# Refining a minibinder against a bacterial RNase H type-1 domain-containing protein

The target is a bacterial RNase H type-1 domain-containing protein.

Target sequence: MANLDKLILYTDGASLGNPGRAGIGIIIYNQNRDVIRRMTEFIGINTNNVAEYMALIYALQEALYLKAKELSCFLDSELVVKQLEGSYKVKDSKLKPLYYQIKHLENFFQKVSFSYISRDRNKEADKLAKEAAKKKRG

Starting binder, a minibinder of 89 residues: MEKFIIANDDKEDLKEIVKFLRKSNKALLKASQNLSEDVLEKLIKQLEKFKKKFEKYSKLSPEVKKRLRPYIKVNIESIKILRKEVKKQ

Here is the predicted structure of the unmutated complex.
């Protein structure tokens, strides 16, 4: 009996240059720390921050498909976490639409939290994102 | 604050919704990589066509449509904003 009501999401976006070839990495666990999903995607030439936002968007969309109710999201970008918490304003015109997508996605869940973690604690998501960024055309 | 809970009987509709949303995300990313007016106009037209199909998709409950409509709108508006900035240059 896999309980998918509460999911734990680790996301990372990576670019080979800023901007550069960019990829996203996502790992989704249930409350028992079972891996539910590992996801990667090449997202073309983008900045690090765009890749970070896109990784989270894809993760939230998968959580929606899984019918999760509560999400705990972990990112290794303190800037993005603070922007999503409302502590920092999103002034970048390319990030604003991505930020608003996340805020609309949150409305599908009972609770969504965003927490900063060090890169050393996000190694698997980082590896997935970098592997996606290195793919030829995806 | 009222939270949205998606019923189990919407699972296949959710799969189609996620598919549409990911197409919208790809259009936004393509717009950010290629800021020509012609490309942006084409992407806006593609997303407006997607929006029309979404509104006619009878398998989605009205409640799910209501909650997803702003999402699709934000993507279209975001590309329109980029188009406006390209026109200024």
């Amino acid at each position: 009996m896999a309980n998918l009501d509460k999911l734990i999401l680790y996301t990372d976006g990576a670019s080979l240059g800023n901007p550069g070839r960019a990829g996203i990495g996502i790992i989704i666990y249930n409350q028992n720390r079972d891996v539910i999903r590992r996801m990667t995607e090449f997202i073309g030439i983008n900045t690090n921050n765009v890749a970070e936002y896109m990784a989270l968007i894809y993760a939230l969309q998968e959580a929606l498909y899984l019918k999760a109710k509560e999400l705990s999201c972990f990112l290794d970008s303190e800037l993005v976490v603070k922007q999503l918490e409302g502590s920092y304003k999103v002034k970048d015109s390319k990030l604003k639409p991505l930020y608003y997508q996340i805020k609309h996605l949150e409305n599908f869940f009972q609770k969504v939290s965003f927490s900063y973690i060090s890169r050393d604690r996000n190694k698997e998501a980082d590896k997935l994102a970098k592997e996606a960024a290195k793919k030829k055309r995806g | 604050m009222e939270k949205f809970i998606i019923a189990n009987d919407d699972k296949e509709d959710l799969k189609e919704i996620v598919k549409f949303l990911r197409k919208s995300n790809k259009a936004l990313l393509k717009a950010s990589q290629n800021l020509s007016e012609d490309v942006l106009e084409k992407l806006i037209k593609q997303l407006e066509k997607f929006k029309k199909k979404f509104e006619k998709y009878s398998k989605l409950s009205p409640e799910v449509k209501k909650r997803l409509r702003p999402y699709i709108k934000v993507n279209i508006e975001s590309i329109k904003i980029l188009r406006k900035e390209v026109k200024k240059q």

Every structure and every effect on binding described here is a computational prediction, not a measurement.

## Round 1: K15F and L21D

The complex with the binder bearing K15F and L21D is predicted to be looser than with the parent sequence, here the starting design. Both positions lie in helix 1, where K15 rests on target Y65 and L21 grazes target Q61. The variant cannot be placed reliably, so its contacts are unknown. Burying a charged aspartate may be costly, but K15F could also be responsible. Both are dropped.

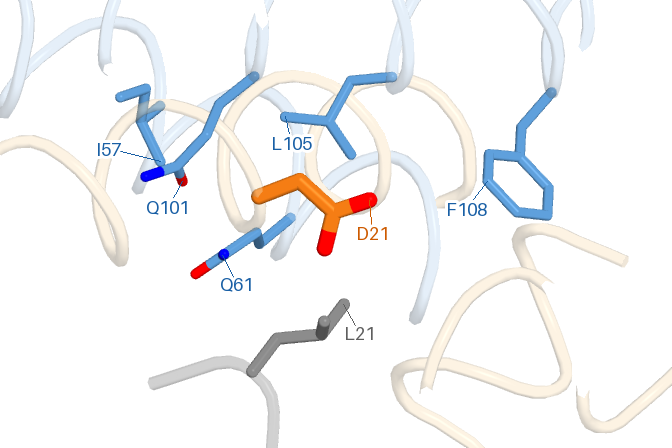
L21D near target Q61 and L105, with the variant laid onto the earlier pose, the old side chain gray, the new one orange and target residues blue. These views use one predicted model apiece and draw its polar contacts as dashes; the text goes by what most predictions agree on, which may be fewer bonds.

## Round 2: L28A

Compared with the parent sequence, L28A is predicted to enhance affinity. In helix 1, L28 lies against target L98, whereas alanine makes no lasting contact. Binder L29 also loses target I43, but in helix 3, S78 gains a hydrogen bond to the backbone of target P97 and E85 reaches target S93. Removing bulk may let that helix settle closer. L28A is carried forward.

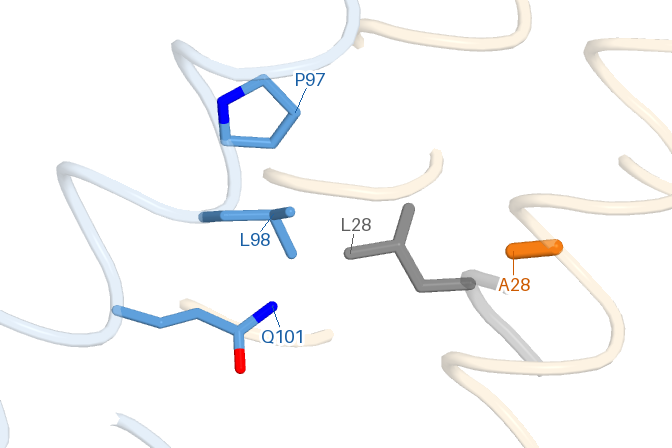
L28A beside target P97, L98 and Q101.

## Round 3: F4Y, N25S and R67L

The predicted change in binding for F4Y, N25S and R67L is an increase. In the N-terminal loop, Y4 forms a backbone-to-backbone hydrogen bond with target N107, which the parent's F4 lacks. In helix 1, N25 bonds to target Q101, while the shorter serine bonds to both Q101 and Q61. In helix 3, L67 only brushes target F108, on which the arginine rests.

The binder also shifts, bringing its I5 and I6 onto target Q110 and F108 and giving up a salt bridge between its K26 and target E41. No single replacement can take the credit, and all three are kept.

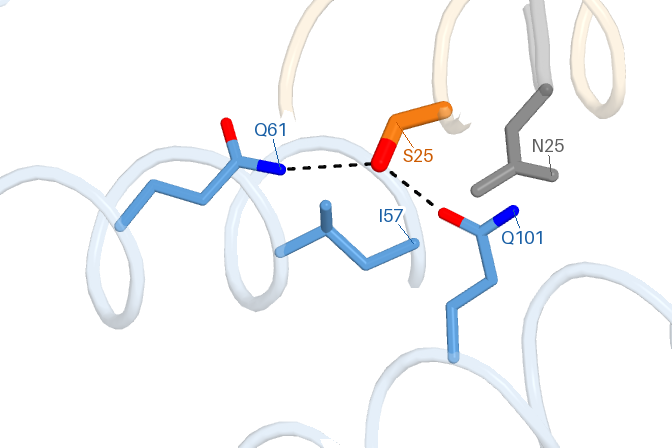
N25S among target I57, Q61 and Q101, with the old binder laid onto the new pose.

## Round 4: I79L

The modelled interface with I79L is likely worse than that of the parent sequence. I79, in helix 3, makes glancing contact with target P97, and leucine has no stable target partner. Farther away, binder I6 gains target L64 while I5 loses target Q110. These small changes do not clearly explain the result. Isoleucine stays.

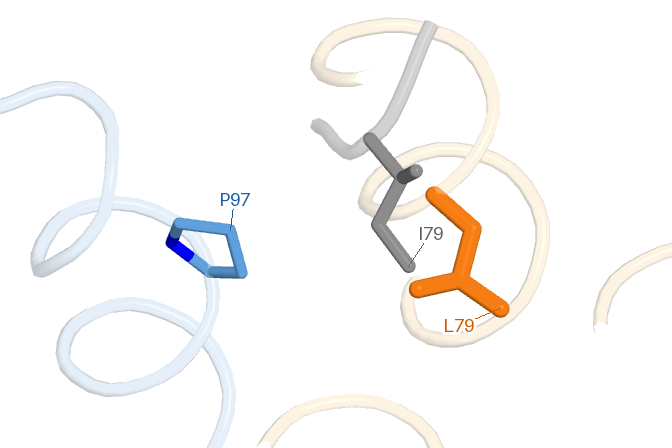
I79L next to target P97.

## Round 5: L21T

Once L21T is introduced, the predicted interaction remains about as strong. In helix 1, both residues touch target L105 and hydrogen-bond through the backbone to target Q61. Threonine trades leucine's packing against Q61 for a further hydrogen bond to it, while binder I17 and V18 gain target F108 and L64. These changes may offset one another. The parent sequence is retained.

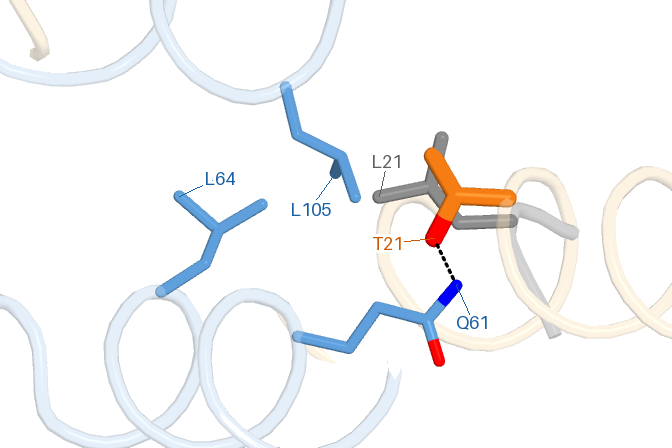
L21T with target Q61, L64 and L105.

## Round 6: K3Y, Y4T and R22F

The variant with K3Y, Y4T and R22F is predicted to perform far worse than the parent sequence. Loop position 3 is marginal with either residue. T4 touches target F109 and Q110 but lacks the backbone bond that Y4 makes to target N107. In helix 1, R22 lies along target Y58 and Q61 and hydrogen-bonds to the latter, whereas phenylalanine, with no side-chain donor, keeps only Y58. Losing polar anchors in two places plausibly contributes. None is kept.

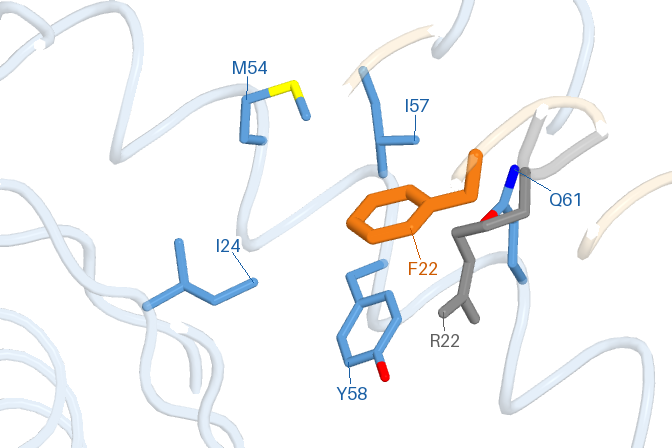
R22F near target M54, Y58 and Q61.

## Round 7: S32T and Y71F

With S32T and Y71F, the complex is predicted to be tighter than with the parent sequence. In helix 1, threonine keeps serine's contact with target K94, adds packing on target V50 and hydrogen-bonds to target N46. Its methyl group and hydroxyl seem to suit this mixed surface.

In helix 3, removing the hydroxyl of Y71 sacrifices a hydrogen bond to target Q101. The ring still meets target Q101, H104 and L105 and now reaches F108, extending its nonpolar contact. Either replacement could supply the gain, and both enter the parent sequence.

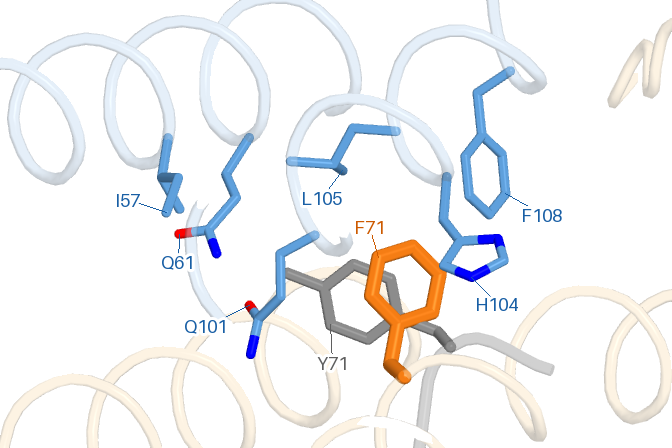
Y71F with target Q101, H104, L105 and F108.

## Round 8: K11Q, S25T and L68M

Together, K11Q, S25T and L68M are predicted to reduce affinity sharply. In helix 1, Q11 preserves lysine's hydrogen bond to the backbone of target Y65 but loses the packing against that residue. T25 keeps serine's bond to target Q61, adds one to Q101 and touches M54, I57 and Y58. Position 68, in helix 3, only skims target F108 either way.

Binder L21 loses target L105, so the extra methyl at 25 may displace helix 1, though the cause is not isolated. Added contacts need not mean a better fit. All three are discarded.

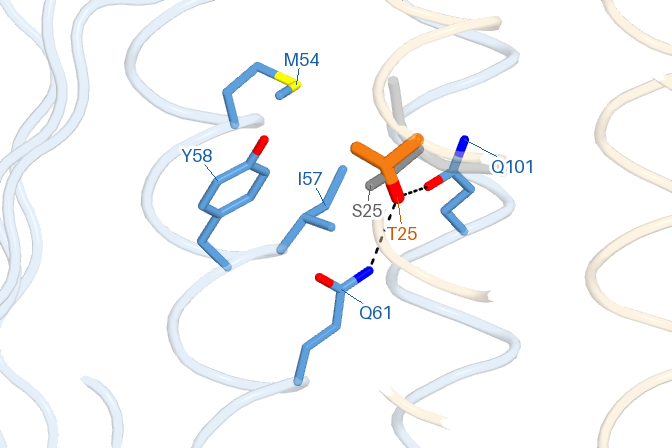
S25T among target M54, I57, Y58, Q61 and Q101.

## Round 9: E2D, I5A and F71Y

For E2D, I5A and F71Y, the computed effect on binding is a large decrease. Loop position 2 hardly engages the target with either acid. A5 loses isoleucine's contact with target Q110, and neighbouring Y4 loses its backbone bond to target N107. Y71 recovers the hydrogen bond to target Q101 but gives up F108. This agrees with a preference for phenylalanine, although the loosened loop could equally explain the decline. The parent sequence stands.

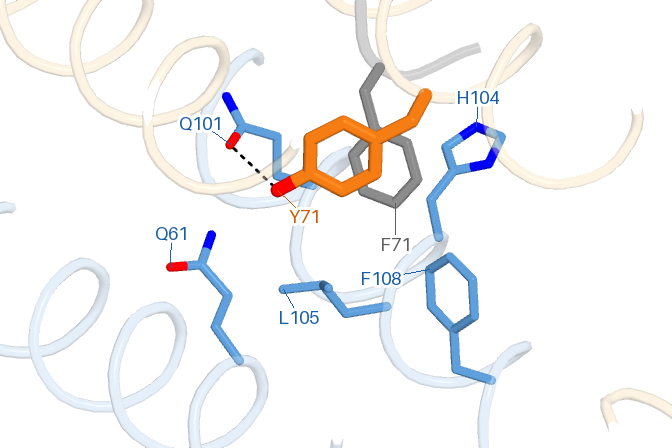
F71Y beside target Q101, H104, L105 and F108.

## Round 10: I6Y, L21I and L68F

The interface with I6Y, L21I and L68F is predicted to be much poorer than that of the parent sequence. Loop residue I6 sits on target F108, while tyrosine finds no lasting partner. I21 still touches target Q61 but loses the backbone bond to it and the contact with target L105. In helix 3, F68 reaches target L64. The two larger rings may rearrange this nonpolar patch, and binder T32 also loses its bond to target N46. The replacements are dropped.

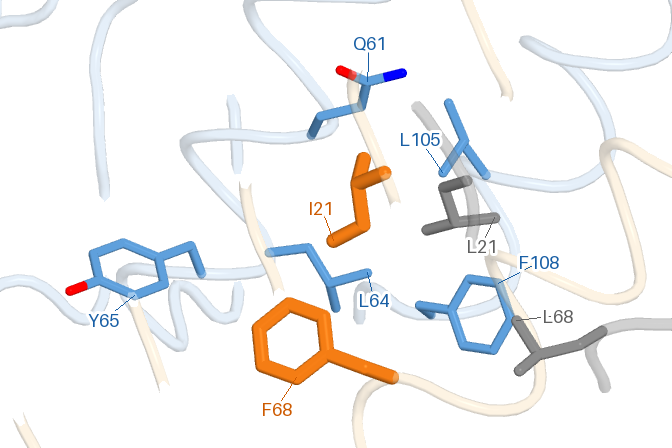
L21I and L68F near target Q61, L64, L105 and F108.

## Round 11: K11P, P70T and E85R

Introducing K11P, P70T and E85R greatly weakens the predicted interaction. P11 loses lysine's hydrogen bond to target Y65 and most of the packing there, and proline, lacking a backbone NH, may disturb helix 1. In helix 3, T70 still rests on target H104 and R85 still bonds to target S93. K11P is therefore the most obvious suspect, though it is not tested alone. None is carried forward.

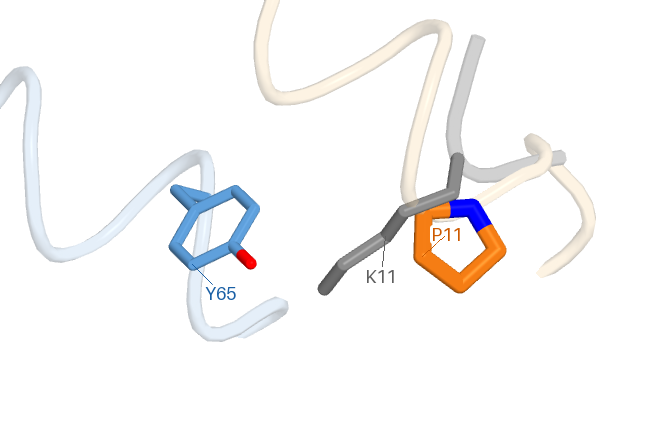
K11P next to target Y65.

## Round 12: K3Y, L21Y and L29R

Against the target, the variant with K3Y, L21Y and L29R is expected to perform far worse than the parent sequence. K3 is peripheral, but L21 contacts target Q61 and L105, and L29, later in helix 1, covers target I43 and M54. No reliable binding arrangement emerges for the variant. A bulky ring at 21 or a charge against the nonpolar partners of 29 could each be disruptive. All three are set aside.

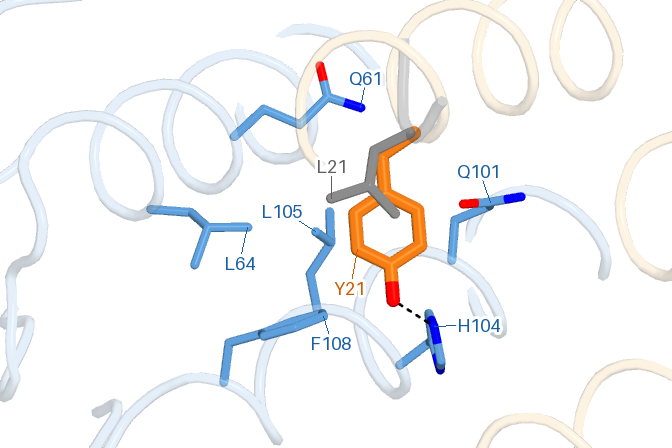
L21Y near target Q61, L64, L105 and F108.

## Round 13: A28G and T32V

The complex bearing A28G and T32V is predicted to be much looser than with the parent sequence. A28 lightly touches target P97, L98 and Q101, while glycine grazes only L98 and tends to destabilize helices. Valine resembles threonine in shape and keeps target V50 and K94, but has no hydroxyl to bond with target N46. Either a more flexible helix 1 or the missing bond could account for the loss. Both replacements are dropped.

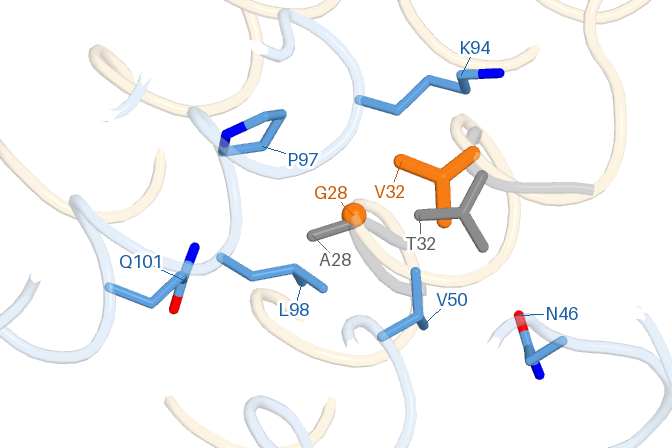
T32V and A28G with target N46, V50, K94 and L98.

## Round 14: L21M

Relative to the parent sequence, L21M is predicted to reduce affinity. Methionine keeps leucine's contacts with target Q61 and L105 and extends to L64 and F108. Meanwhile, binder F71 loses target F108 and binder L82 loses target K94. The longer side chain may compete with helix 3 for room on the target. Leucine stays.

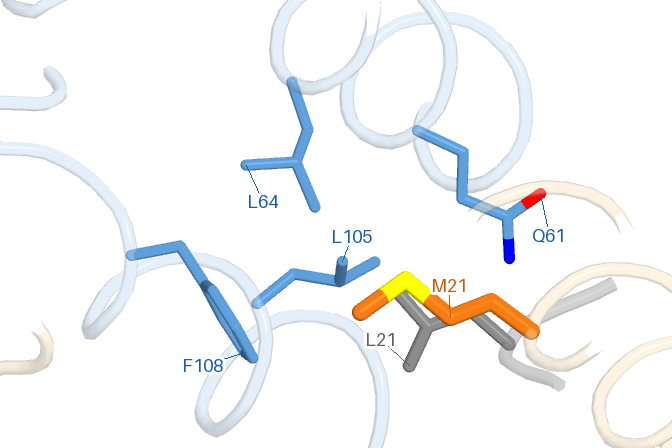
L21M among target Q61, L64, L105 and F108.

## Round 15: K15R

For K15R, essentially no change in binding is predicted. Lysine and arginine both lie against target Y65 from helix 1, and both are long and positively charged, which probably makes them interchangeable here. New contacts from binder D9 to target K67 and from binder Q33 to target I45 bring no evident benefit. The parent sequence is retained.

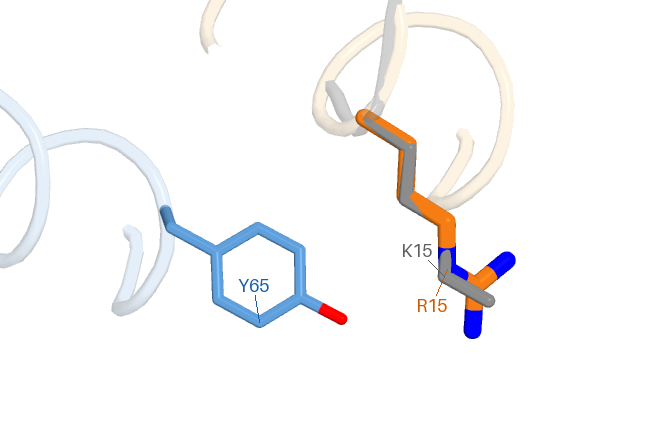
K15R beside target Y65.

## Round 16: M1L

The modelled interface with M1L is likely about equal to that of the parent sequence. Neither residue holds a contact with the target from the tip of the N-terminal loop. Several contacts come and go elsewhere, evidently with little net effect. Methionine stays.

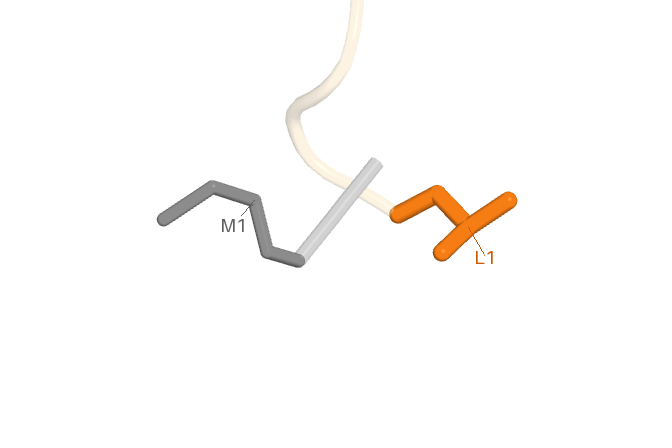
M1L, with the old binder laid onto the new pose and no target residue close enough to be drawn.

## Round 17: L29M and P70V

Once L29M and P70V are introduced, the predicted interaction weakens greatly. M29 keeps leucine's contacts with target I43 and M54 and adds N46, while binder T32 loses its hydrogen bond to that same asparagine. V70 largely lifts off target H104, where proline rests, and neighbouring F71 loses target H104 and F108. Each replacement may unsettle a nearby anchor, but their effects cannot be separated. Neither is kept.

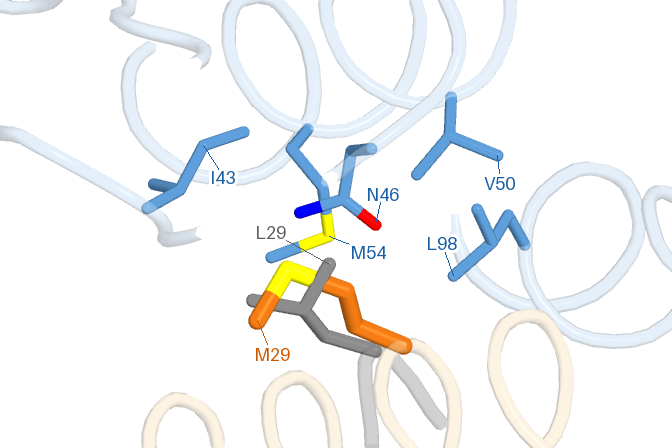
L29M near target I43, N46 and M54.

## Round 18: L21T and L82T

The variant with L21T and L82T is predicted to perform on par with the parent sequence. T21 again adds a hydrogen bond to target Q61 and keeps L105. In helix 3, T82 gives up leucine's contacts with target S93 and K94, and binder E85 loses its bond to S93. Since L21T alone is neutral in an earlier parent, this end of helix 3 probably contributes little. The parent sequence is retained.

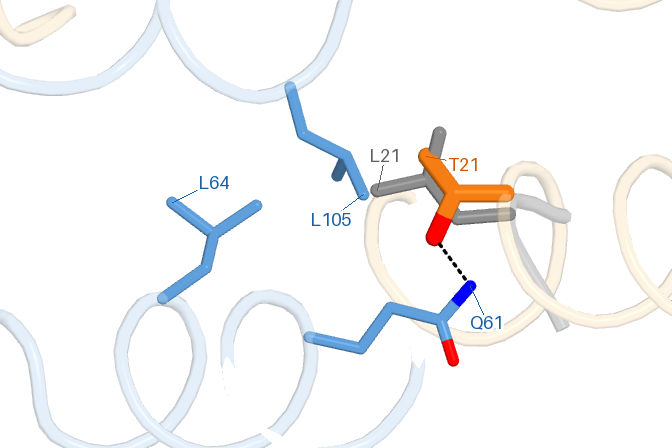
L21T with target Q61, L64 and L105.

## The final design

The best design comes from round 7 and carries F4Y, N25S, L28A, S32T, R67L and Y71F. It is predicted to bind far better than the starting design, with a confidently modelled interface.

Final sequence: MEKYIIANDDKEDLKEIVKFLRKSSKAALKATQNLSEDVLEKLIKQLEKFKKKFEKYSKLSPEVKKLLRPFIKVNIESIKILRKEVKKQ

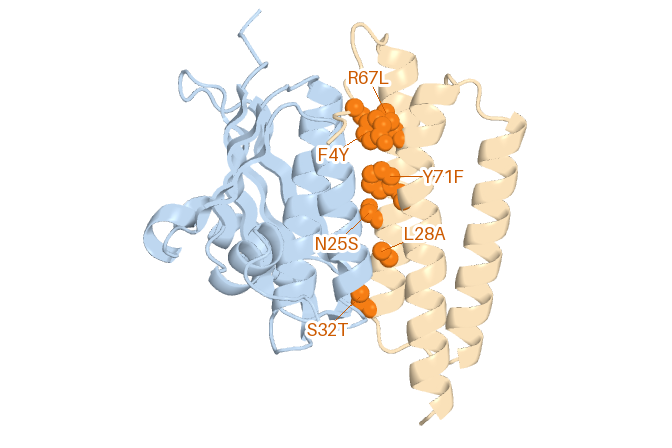
The whole final complex, with the target pale blue, the binder pale orange and the side chains that differ from the start as orange spheres.

## What this target wants from a binder

Along binder helix 1, the predictions favor a compact leucine or threonine at 21, facing target Q61 and L105, and alanine over leucine at 28. These preferences, and isoleucine over leucine at 79, rest on single replacements, as does the equivalence of lysine and arginine at 15.

Less certain evidence from combined replacements favors lysine at 11 against target Y65, arginine at 22 along Y58 and Q61, and a small serine at 25 bonding to Q61. It also favors leucine at 29 over target I43 and M54, and threonine at 32, whose hydroxyl can bond to N46.

In helix 3, the favored designs place proline at 70 on target H104 and phenylalanine at 71 against H104, L105 and F108. In the N-terminal loop, they keep the backbone bond from Y4 to target N107, with isoleucines at 5 and 6 on target Q110 and F108. Binder positions 1 and 82 appear tolerant.

The predictions disfavor methionine at 21 and, less certainly, aspartate, isoleucine or tyrosine there, proline at 11, glycine at 28, arginine or methionine at 29, and valine at 32. Overall, they favor side chains that leave room for both helices to settle over those that merely touch more of the target.